Side-chain replacements in a nanobody designed against cold shock protein CspA

The target is the major cold shock protein CspA from Bacillales.

Target sequence: MRHDIRGVCKIYDDVEGWGWISIEGEADVWVHFSSIQMDGFKSLTIGEAVSFDLEENPDLKEQSRRAVNVKKLAKFT

Starting nanobody, numbered sequentially along the chain: EVQLLESGGGEVQPGGSLRLSCAASGFTFSDYLFSWYRQAPGKQREWVSTITRDGVTAYAESVKGRFTISRDNAKNTLYLQMSSLRAEDTAVYYCATVESSRARGLSASDMDYWGQGTLVTVKP

The predicted pose of the binder on its target:
Amino acid sequence: MRHDIRGVCKIYDDVEGWGWISIEGEADVWVHFSSIQMDGFKSLTIGEAVSFDLEENPDLKEQSRRAVNVKKLAKFT
Amino acid sequence: EVQLLESGGGEVQPGGSLRLSCAASGFTFSDYLFSWYRQAPGKQREWVSTITRDGVTAYAESVKGRFTISRDNAKNTLYLQMSSLRAEDTAVYYCATVESSRARGLSASDMDYWGQGTLVTVKP
């Protein structure tokens, strides 16, 4: 598992509870709402910067690259 | 047999509009997400837009605000409304799809089925 990877929310569907994060120069990474570290309703906004640990499981046919421990990189005030 | 057939390409002046269509058959349209990609001469194929099966949309930064992706599940048809066209938008446009539950990502290599493409030319 690779740690502390940065990416940008490419798309996220609140109804289904999952989406994809883009990484510069790499294939997209699937994210499930249960892996998002935040209070309240867990979701991402398209274009939002995040950090995460990248879990790769080549035995899976679907969503084999997954983001875990997903944290929003806050817009600072 | 899965088929995707793009149409609606053509020549247009800068600032003009076109609507592309992608007619789909051979699968349950409503179970799939759809994307548009484009490839200009001498360049790599680039992602343009995606629409999920629930209708959530995303766009490449270069087309955001000018292009609108939509789907009509009753007609098994995907659309791309293009406006404020620029010379940089000249490319062959492809629709592509993958079943949402099996999608690995939204890169071109993650799509299972492709159309043959439709040419859009924005005159200089």
């Amino acid at each position: 598992m690779r740690h502390d990877i940065r990416g940008v929310c490419k798309i996220y569907d609140d109804v289904e509870g999952w989406g994809w994060i883009s990484i510069e120069g790499e294939a997209d990474v699937w994210v499930h709402f249960s892996s998002i570290q935040m209070d309240g309703f867990k979701s991402l906004t398209i274009g939002e910067a995040v950090s995460f640990d990248l879990e790769e499981n080549p035995d899976l046919k679907e969503q084999s690259r997954r983001a875990v421990n997903v944290k929003k990189l806050a817009k600072f005030t | 047999e899965v088929q995707l057939l793009e149409s609606g390409g053509g020549e247009v002046q800068p600032g003009g509009s076109l609507r592309l269509s992608c007619a789909a058959s051979g699968f349950t349209f409503s179970d799939y997400l759809f994307s548009w990609y484009r490839q200009a001469p001498g360049k790599q194929r680039e992602w343009v837009s995606t629409i999920t099966r629930d209708g959530v949309t995303a766009y490449a930064e270069s087309v955001k605000g000018r292009f609108t992706i939509s789907r009509d599940n009753a007609k098994n048809t995907l659309y791309l409304q293009m406006s404020s066209l620029r010379a940089e938008d000249t490319a062959v446009y492809y629709c592509a799809t993958v079943e949402s539950s099996r999608a690995r990502g939204l890169s071109a290599s993650d799509m299972d089925y492709w159309g043959q493409g439709t040419l859009v030319t924005v005159k200089p």

All structures and binding outcomes described here are computed predictions, and none has been tested by experiment.

The first design carries T57V and A58Y in CDR2, and as a result predicted affinity toward the target is lost. In the parent sequence, meaning the best design so far, Ala58 rests against target Ile11, while Thr57 only grazes target Ile11 and Ile46. The variant cannot be placed reliably on the target. A tyrosine ring may fit poorly where a methyl group sat, although the two replacements are not separated.

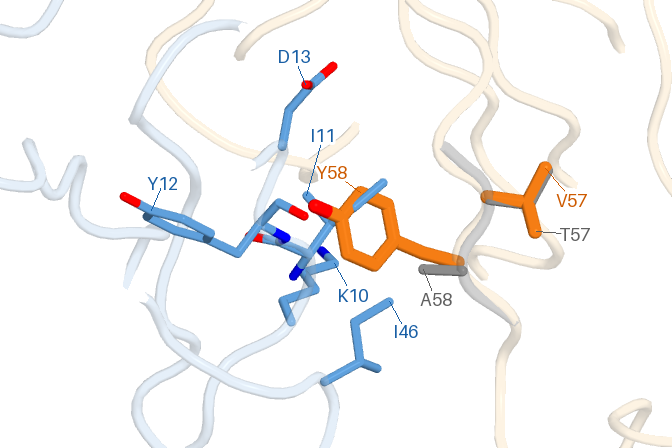
A58Y and T57V are overlaid on the parent pose near target Ile11 and Ile46, with old side chains gray, new ones orange and target residues blue. The close-ups each come from a single predicted structure, whose polar contacts are dashed; the text follows the consensus of the predictions, so the two can differ.

T50V with R53N gives a worse predicted binder. In the parent CDR2, Thr50 lies against target Ile11 and Arg53 forms a salt bridge with target Glu16. Asparagine is shorter than arginine and uncharged, so loss of that pairing is a plausible cost, though the modelled complex is too uncertain to confirm it.

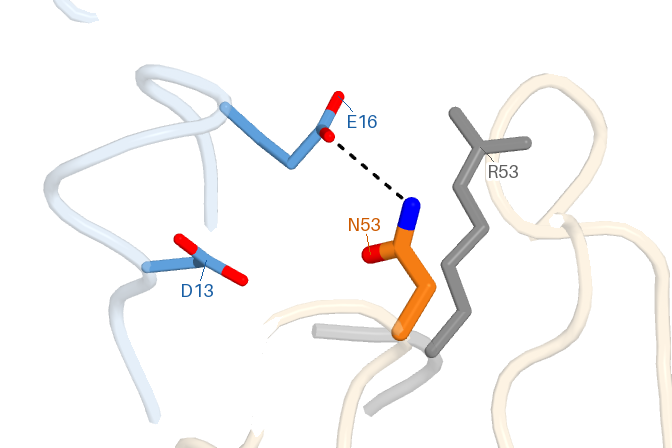
R53N is shown with target Asp13 and Glu16.

Modelled engagement of the target by the A58F, R104D and S107G variant wanes, and no dependable pose emerges. Phenylalanine again puts a ring where alanine meets target Ile11. In the parent CDR3, Arg104 leans on target Lys61 and hydrogen bonds to its backbone, which a short acidic side chain is unlikely to reproduce, and Ser107 makes only marginal contact. The starting nanobody remains the parent sequence.

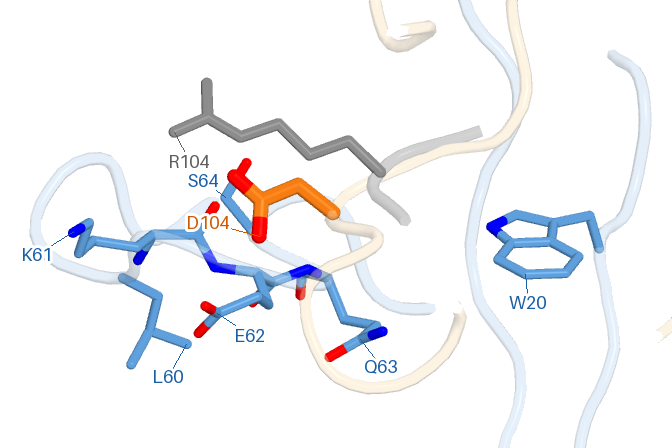
R104D is overlaid on the parent pose near target Lys61, Glu62 and Gln63.

As a result of S101L and S107G, a large amount of predicted affinity is gained. Binder position 101 exchanges a backbone hydrogen bond to target Gln63 for leucine packing against target Trp18. Where Ser107 only brushed the surface, Gly107 makes a backbone hydrogen bond to target Asp28, and binder Ala103 gains one to target Trp20. Glycine may let the loop settle closer, though it did not rescue the preceding design. Both replacements enter the parent sequence.

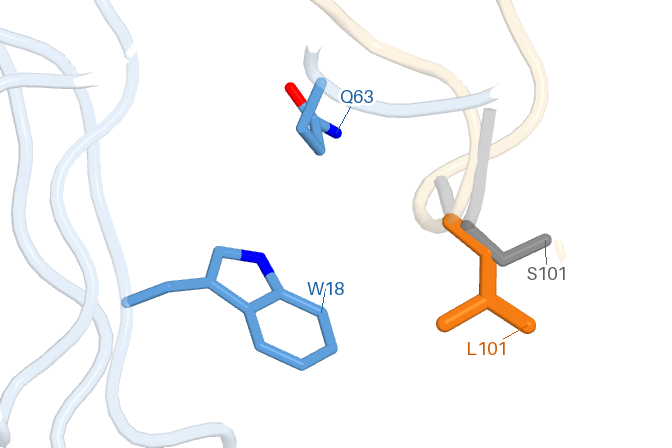
S101L is shown with target Trp18 and Gln63.

L33R, R53K and L106K together give a far worse predicted binder, with no reliable placement. In the parent sequence, Leu33 of CDR1 and Leu106 of CDR3 both contact target Trp20, and Leu106 also meets target Lys10 and Ile11. Burying positive charges on this largely nonpolar patch is probably costly. Lys53 retains the charge of arginine but may not pair with target Glu16 in the same way.

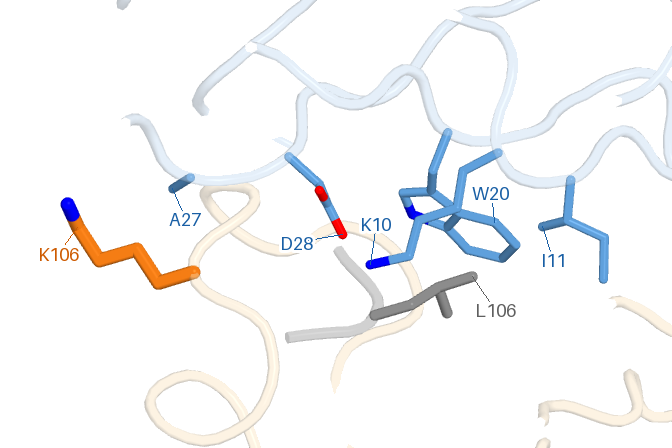
L106K is overlaid on the parent pose among target Lys10, Ile11, Trp20 and Asp28.

Computed engagement by the D54A, L101D and R104G variant intensifies. Binder Asp54 sat close to the acidic Asp13 and Glu16 of the target, and alanine removes that like charge while still touching target Val15. Asp101 gives up packing on target Trp18 and restores the backbone bond to target Gln63. Gly104 loses the backbone bond that Arg104 makes to target Trp20 in the current parent. Relief of repulsion is a likely explanation, though it is not isolated, and all three replacements are carried forward.

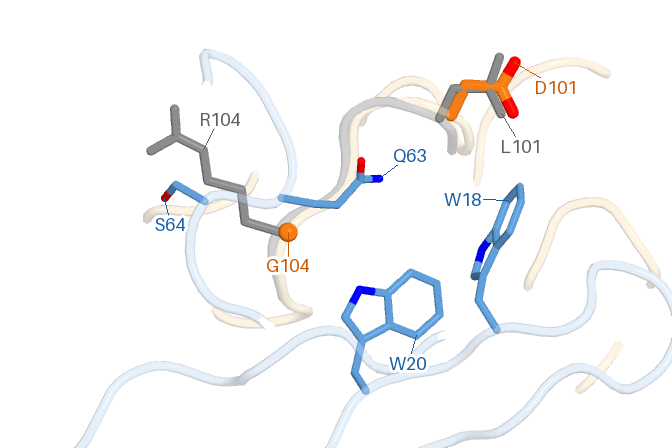
R104G and L101D are shown with target Trp18, Trp20 and Gln63.

With L33V, V56R and G104K, predicted affinity is lost. The shorter Val33 scarcely reaches target Trp20. Arg56 forms a salt bridge with target Asp14 and stays against Asp13, but lacks the contact valine made with target Ile11. Lys104 remains peripheral, and binder Leu106 gains a backbone bond to target Lys10. The new polar contacts apparently do not repay the lost nonpolar packing.

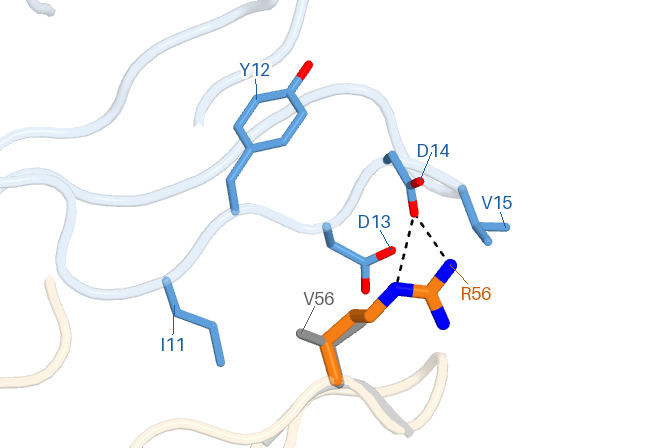
V56R is shown with target Ile11, Asp13 and Asp14.

L33I, T57P and D101N make a worse binder in the prediction. Ile33 still contacts target Trp20, Pro57 stays at the fringe as threonine did, and Asn101 keeps the backbone bond to target Gln63. Binder Thr52 even adds packing against target Asp13. The contacts do not explain the decline.

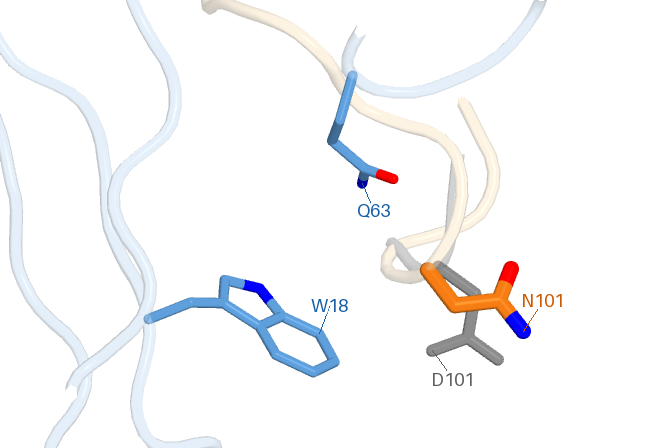
D101N is shown with target Trp18 and Gln63.

Predicted engagement by the V56I, L106I and G107S variant wanes sharply. Ile56 keeps contact with target Asp13 but loses Ile11, whereas Ile106 retains the contacts of leucine. Ser107 keeps the backbone bond to target Asp28 and adds hydrogen bonds to target Lys10 and Asp28. Elsewhere, binder Thr52 gains packing on target Asp13, and binder Gly104 a backbone bond to target Trp20. The lost Ile11 contact may contribute, but the contacts account poorly for so large a fall.

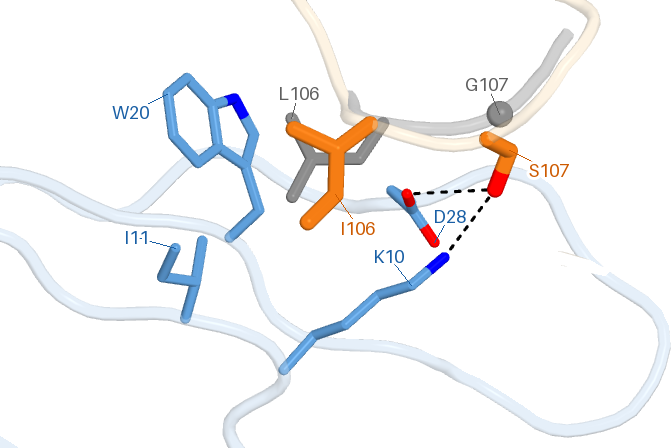
L106I and G107S are shown with target Lys10, Ile11, Trp20 and Asp28.

As a result of L33N, T52D and R102M, much predicted affinity is lost, and the pose becomes uncertain. In the parent sequence, Leu33 contacts target Trp20, Thr52 touches target Ile11 and hydrogen bonds to Asp13, and Arg102 forms a salt bridge with target Glu62. Each replacement could do harm: the first makes a nonpolar contact polar, the second sets acid against acid, and the third removes a complementary charge.

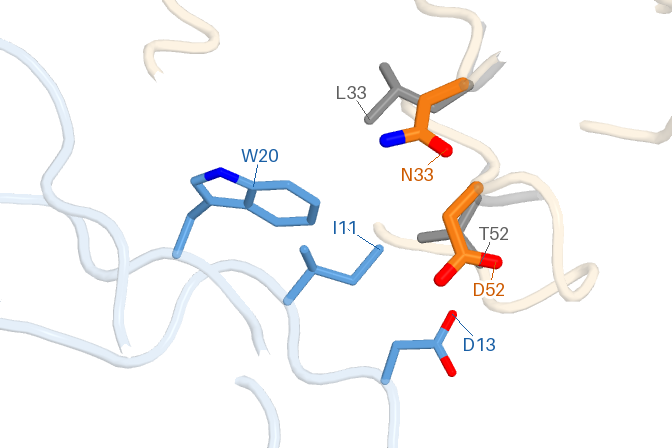
T52D and L33N are overlaid on the parent pose near target Ile11, Asp13 and Trp20.

T52H with S100Y gives a far worse modelled binder that has no trustworthy pose. Both replacements put rings in place of small hydroxyl-bearing side chains. Histidine may not fit where binder Thr52 meets target Ile11 and Asp13. Binder Ser100 only skims target Trp18 and Gln63, but light contact need not mean there is room for tyrosine.

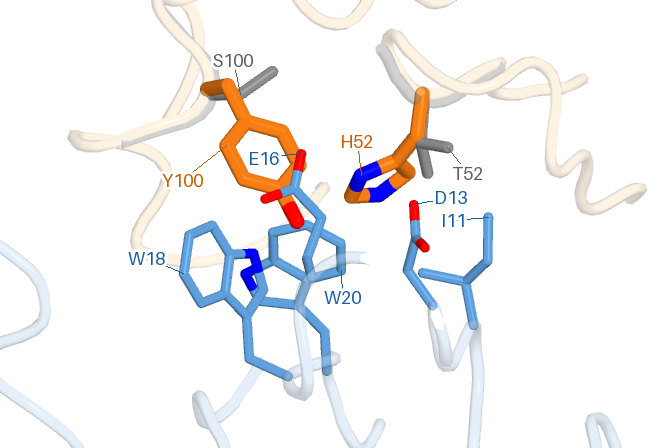
T52H and S100Y are overlaid on the parent pose near target Ile11, Asp13 and Trp18.

Engagement by the V56L and S100R variant is predicted to wane steeply. Leucine preserves the nonpolar character of binder Val56 but changes the shape presented to target Ile11 and Asp13, while arginine adds length and charge near target Trp18. Crowding at either site is possible, although the variant's own contacts cannot be assigned with confidence.

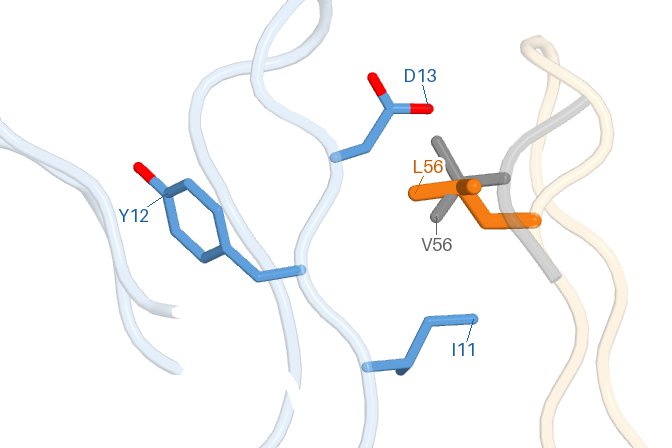
V56L is shown with target Ile11, Tyr12 and Asp13.

Following A103G, L106I and G107T, computed affinity falls by a wide margin, and no binding position is well defined. In the parent sequence, Ala103 lies on target Trp20 and makes backbone bonds to Trp20 and Gln63, while Leu106 and Gly107 make backbone bonds to target Asp28. Removing the alanine methyl group and adding branches next to the main chain may disturb the loop shape behind these bonds.

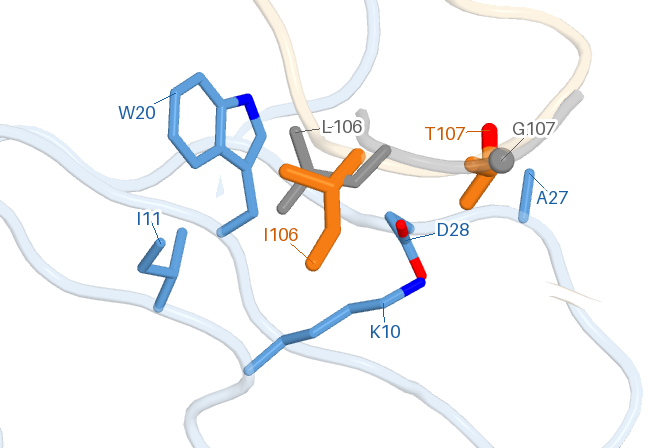
L106I and G107T are overlaid on the parent pose near target Lys10, Trp20 and Asp28.

T52D, R53L and A58S yield a far worse predicted binder, again without a credible pose. The design places an acid beside target Asp13, removes the arginine that pairs with target Glu16, and adds a hydroxyl where alanine meets target Ile11. A more negative CDR2 is probably a poor match for this acidic stretch of the target.

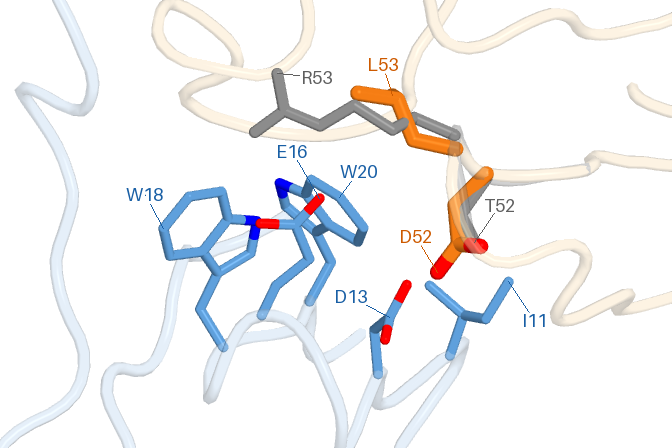
T52D and R53L are overlaid on the parent pose near target Ile11, Asp13 and Glu16.

Modelled engagement by the A103M and G105S variant weakens greatly, leaving its placement unresolved. Binder Ala103 sits directly against target Trp20, and Gly105 lightly touches target Trp20 and Asp28. Since both glycine and methionine at position 103 occur in much poorer designs, alanine may be the size that fits, although the lost flexibility at 105 could also matter.

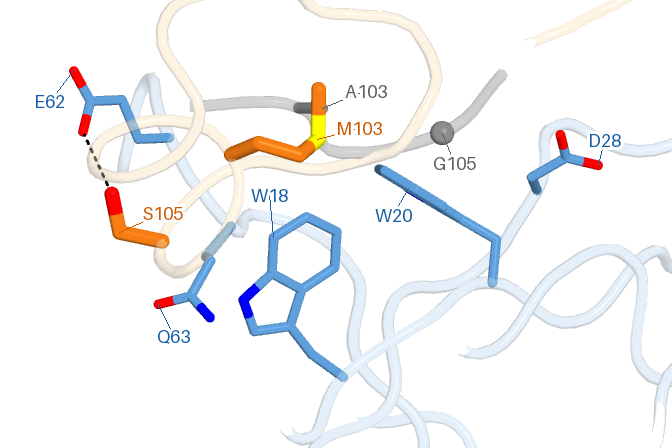
A103M and G105S are shown with target Trp20, Asp28 and Gln63.

As a result of T52D and V56N, a great deal of expected affinity is lost, and the complex is not modelled with confidence. Binder Thr52 and Val56 both cover target Ile11 and reach Asp13. The replacements offer the isoleucine less nonpolar surface and again bring like charges together, which would fit the other designs containing Asp52.

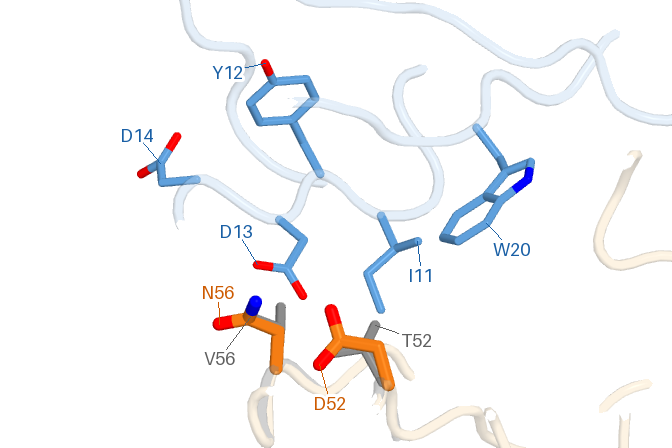
V56N and T52D are overlaid on the parent pose near target Ile11 and Asp13.

T50F with L106D gives a far worse computed binder with no settled pose. Binder Thr50 makes only slight contact with target Ile11 in this parent, and phenylalanine may be too large there. Aspartate at 106 removes the leucine side chain that lies against target Lys10, Ile11 and Trp20 and brings negative charge near target Asp28, both likely penalties.

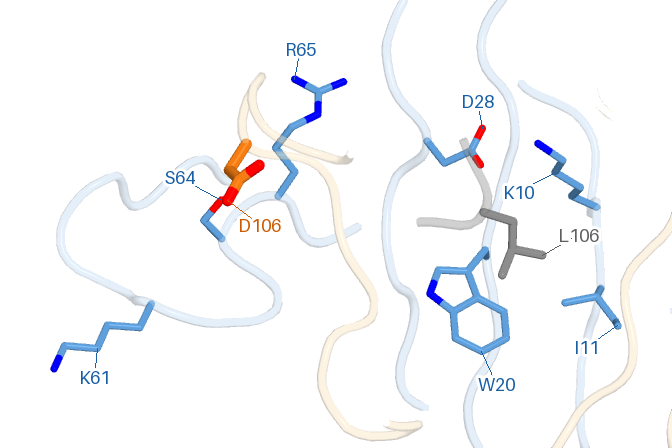
L106D is overlaid on the parent pose among target Lys10, Ile11, Trp20 and Asp28.

Predicted engagement by the A54S and D101R variant intensifies. Ser54 keeps the contact with target Val15 and adds a hydrogen bond to target Asp13, while Arg101 preserves the backbone bond to target Gln63. Binder Thr52 and Arg53 gain packing on target Asp13 and Glu16, respectively. A neutral hydrogen bond donor and a more positive binder may both suit this acidic surface, and both replacements are kept.

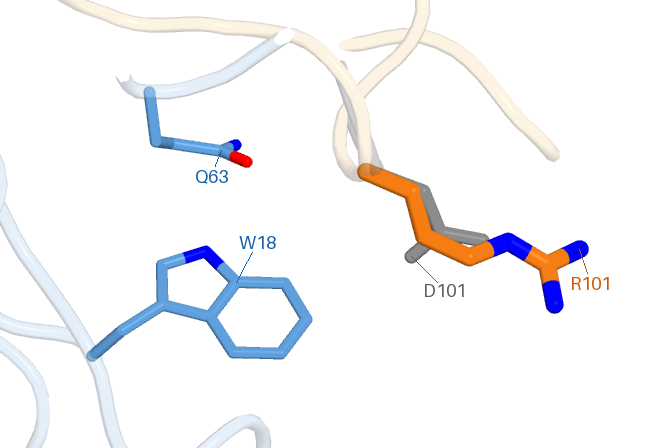
D101R is shown with target Trp18 and Gln63.

This design is the best overall. It differs from the start by D54S, S101R, R104G and S107G, has a confidently modelled interface, and is predicted to bind far better.

Final sequence: EVQLLESGGGEVQPGGSLRLSCAASGFTFSDYLFSWYRQAPGKQREWVSTITRSGVTAYAESVKGRFTISRDNAKNTLYLQMSSLRAEDTAVYYCATVESRRAGGLGASDMDYWGQGTLVTVKP

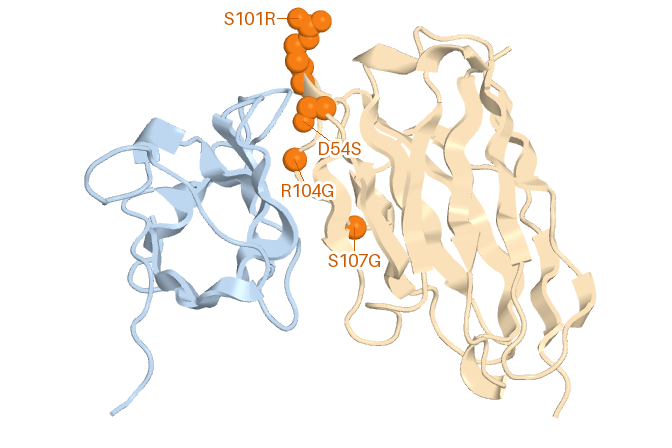
The whole final complex is shown with the target pale blue, the binder pale orange and the side chains that differ from the start as orange spheres.

Because every design combines replacements, preferences at single positions remain inferences. The predictions favor closely fitted, mostly nonpolar cover for target Lys10, Ile11 and Trp20. The binder supplies it through Leu33, framework Trp47, Thr50, Val56, Ala58, Ala103 and Leu106. Designs that alter these CDR residues fare worse, even when one aliphatic side chain replaces another.

Opposite target Asp13 and Glu16, the predictions favor small neutral hydrogen bond donors and a positive partner, here binder Thr52, Ser54 and Arg53. In CDR3 they favor backbone bonds to target Trp20, Asp28 and Gln63, with binder Arg102 against target Glu62 and glycine at binder positions 104, 105 and 107. Binder position 101 appears tolerant, since leucine, aspartate and arginine each occur in an improved design. The predictions argue against acids at binder positions 52 and 54, charges at 33 and 106, bulky side chains at 50, 52, 58, 100 and 103, and extra polar contacts obtained at the expense of packing on target Ile11 and Trp20.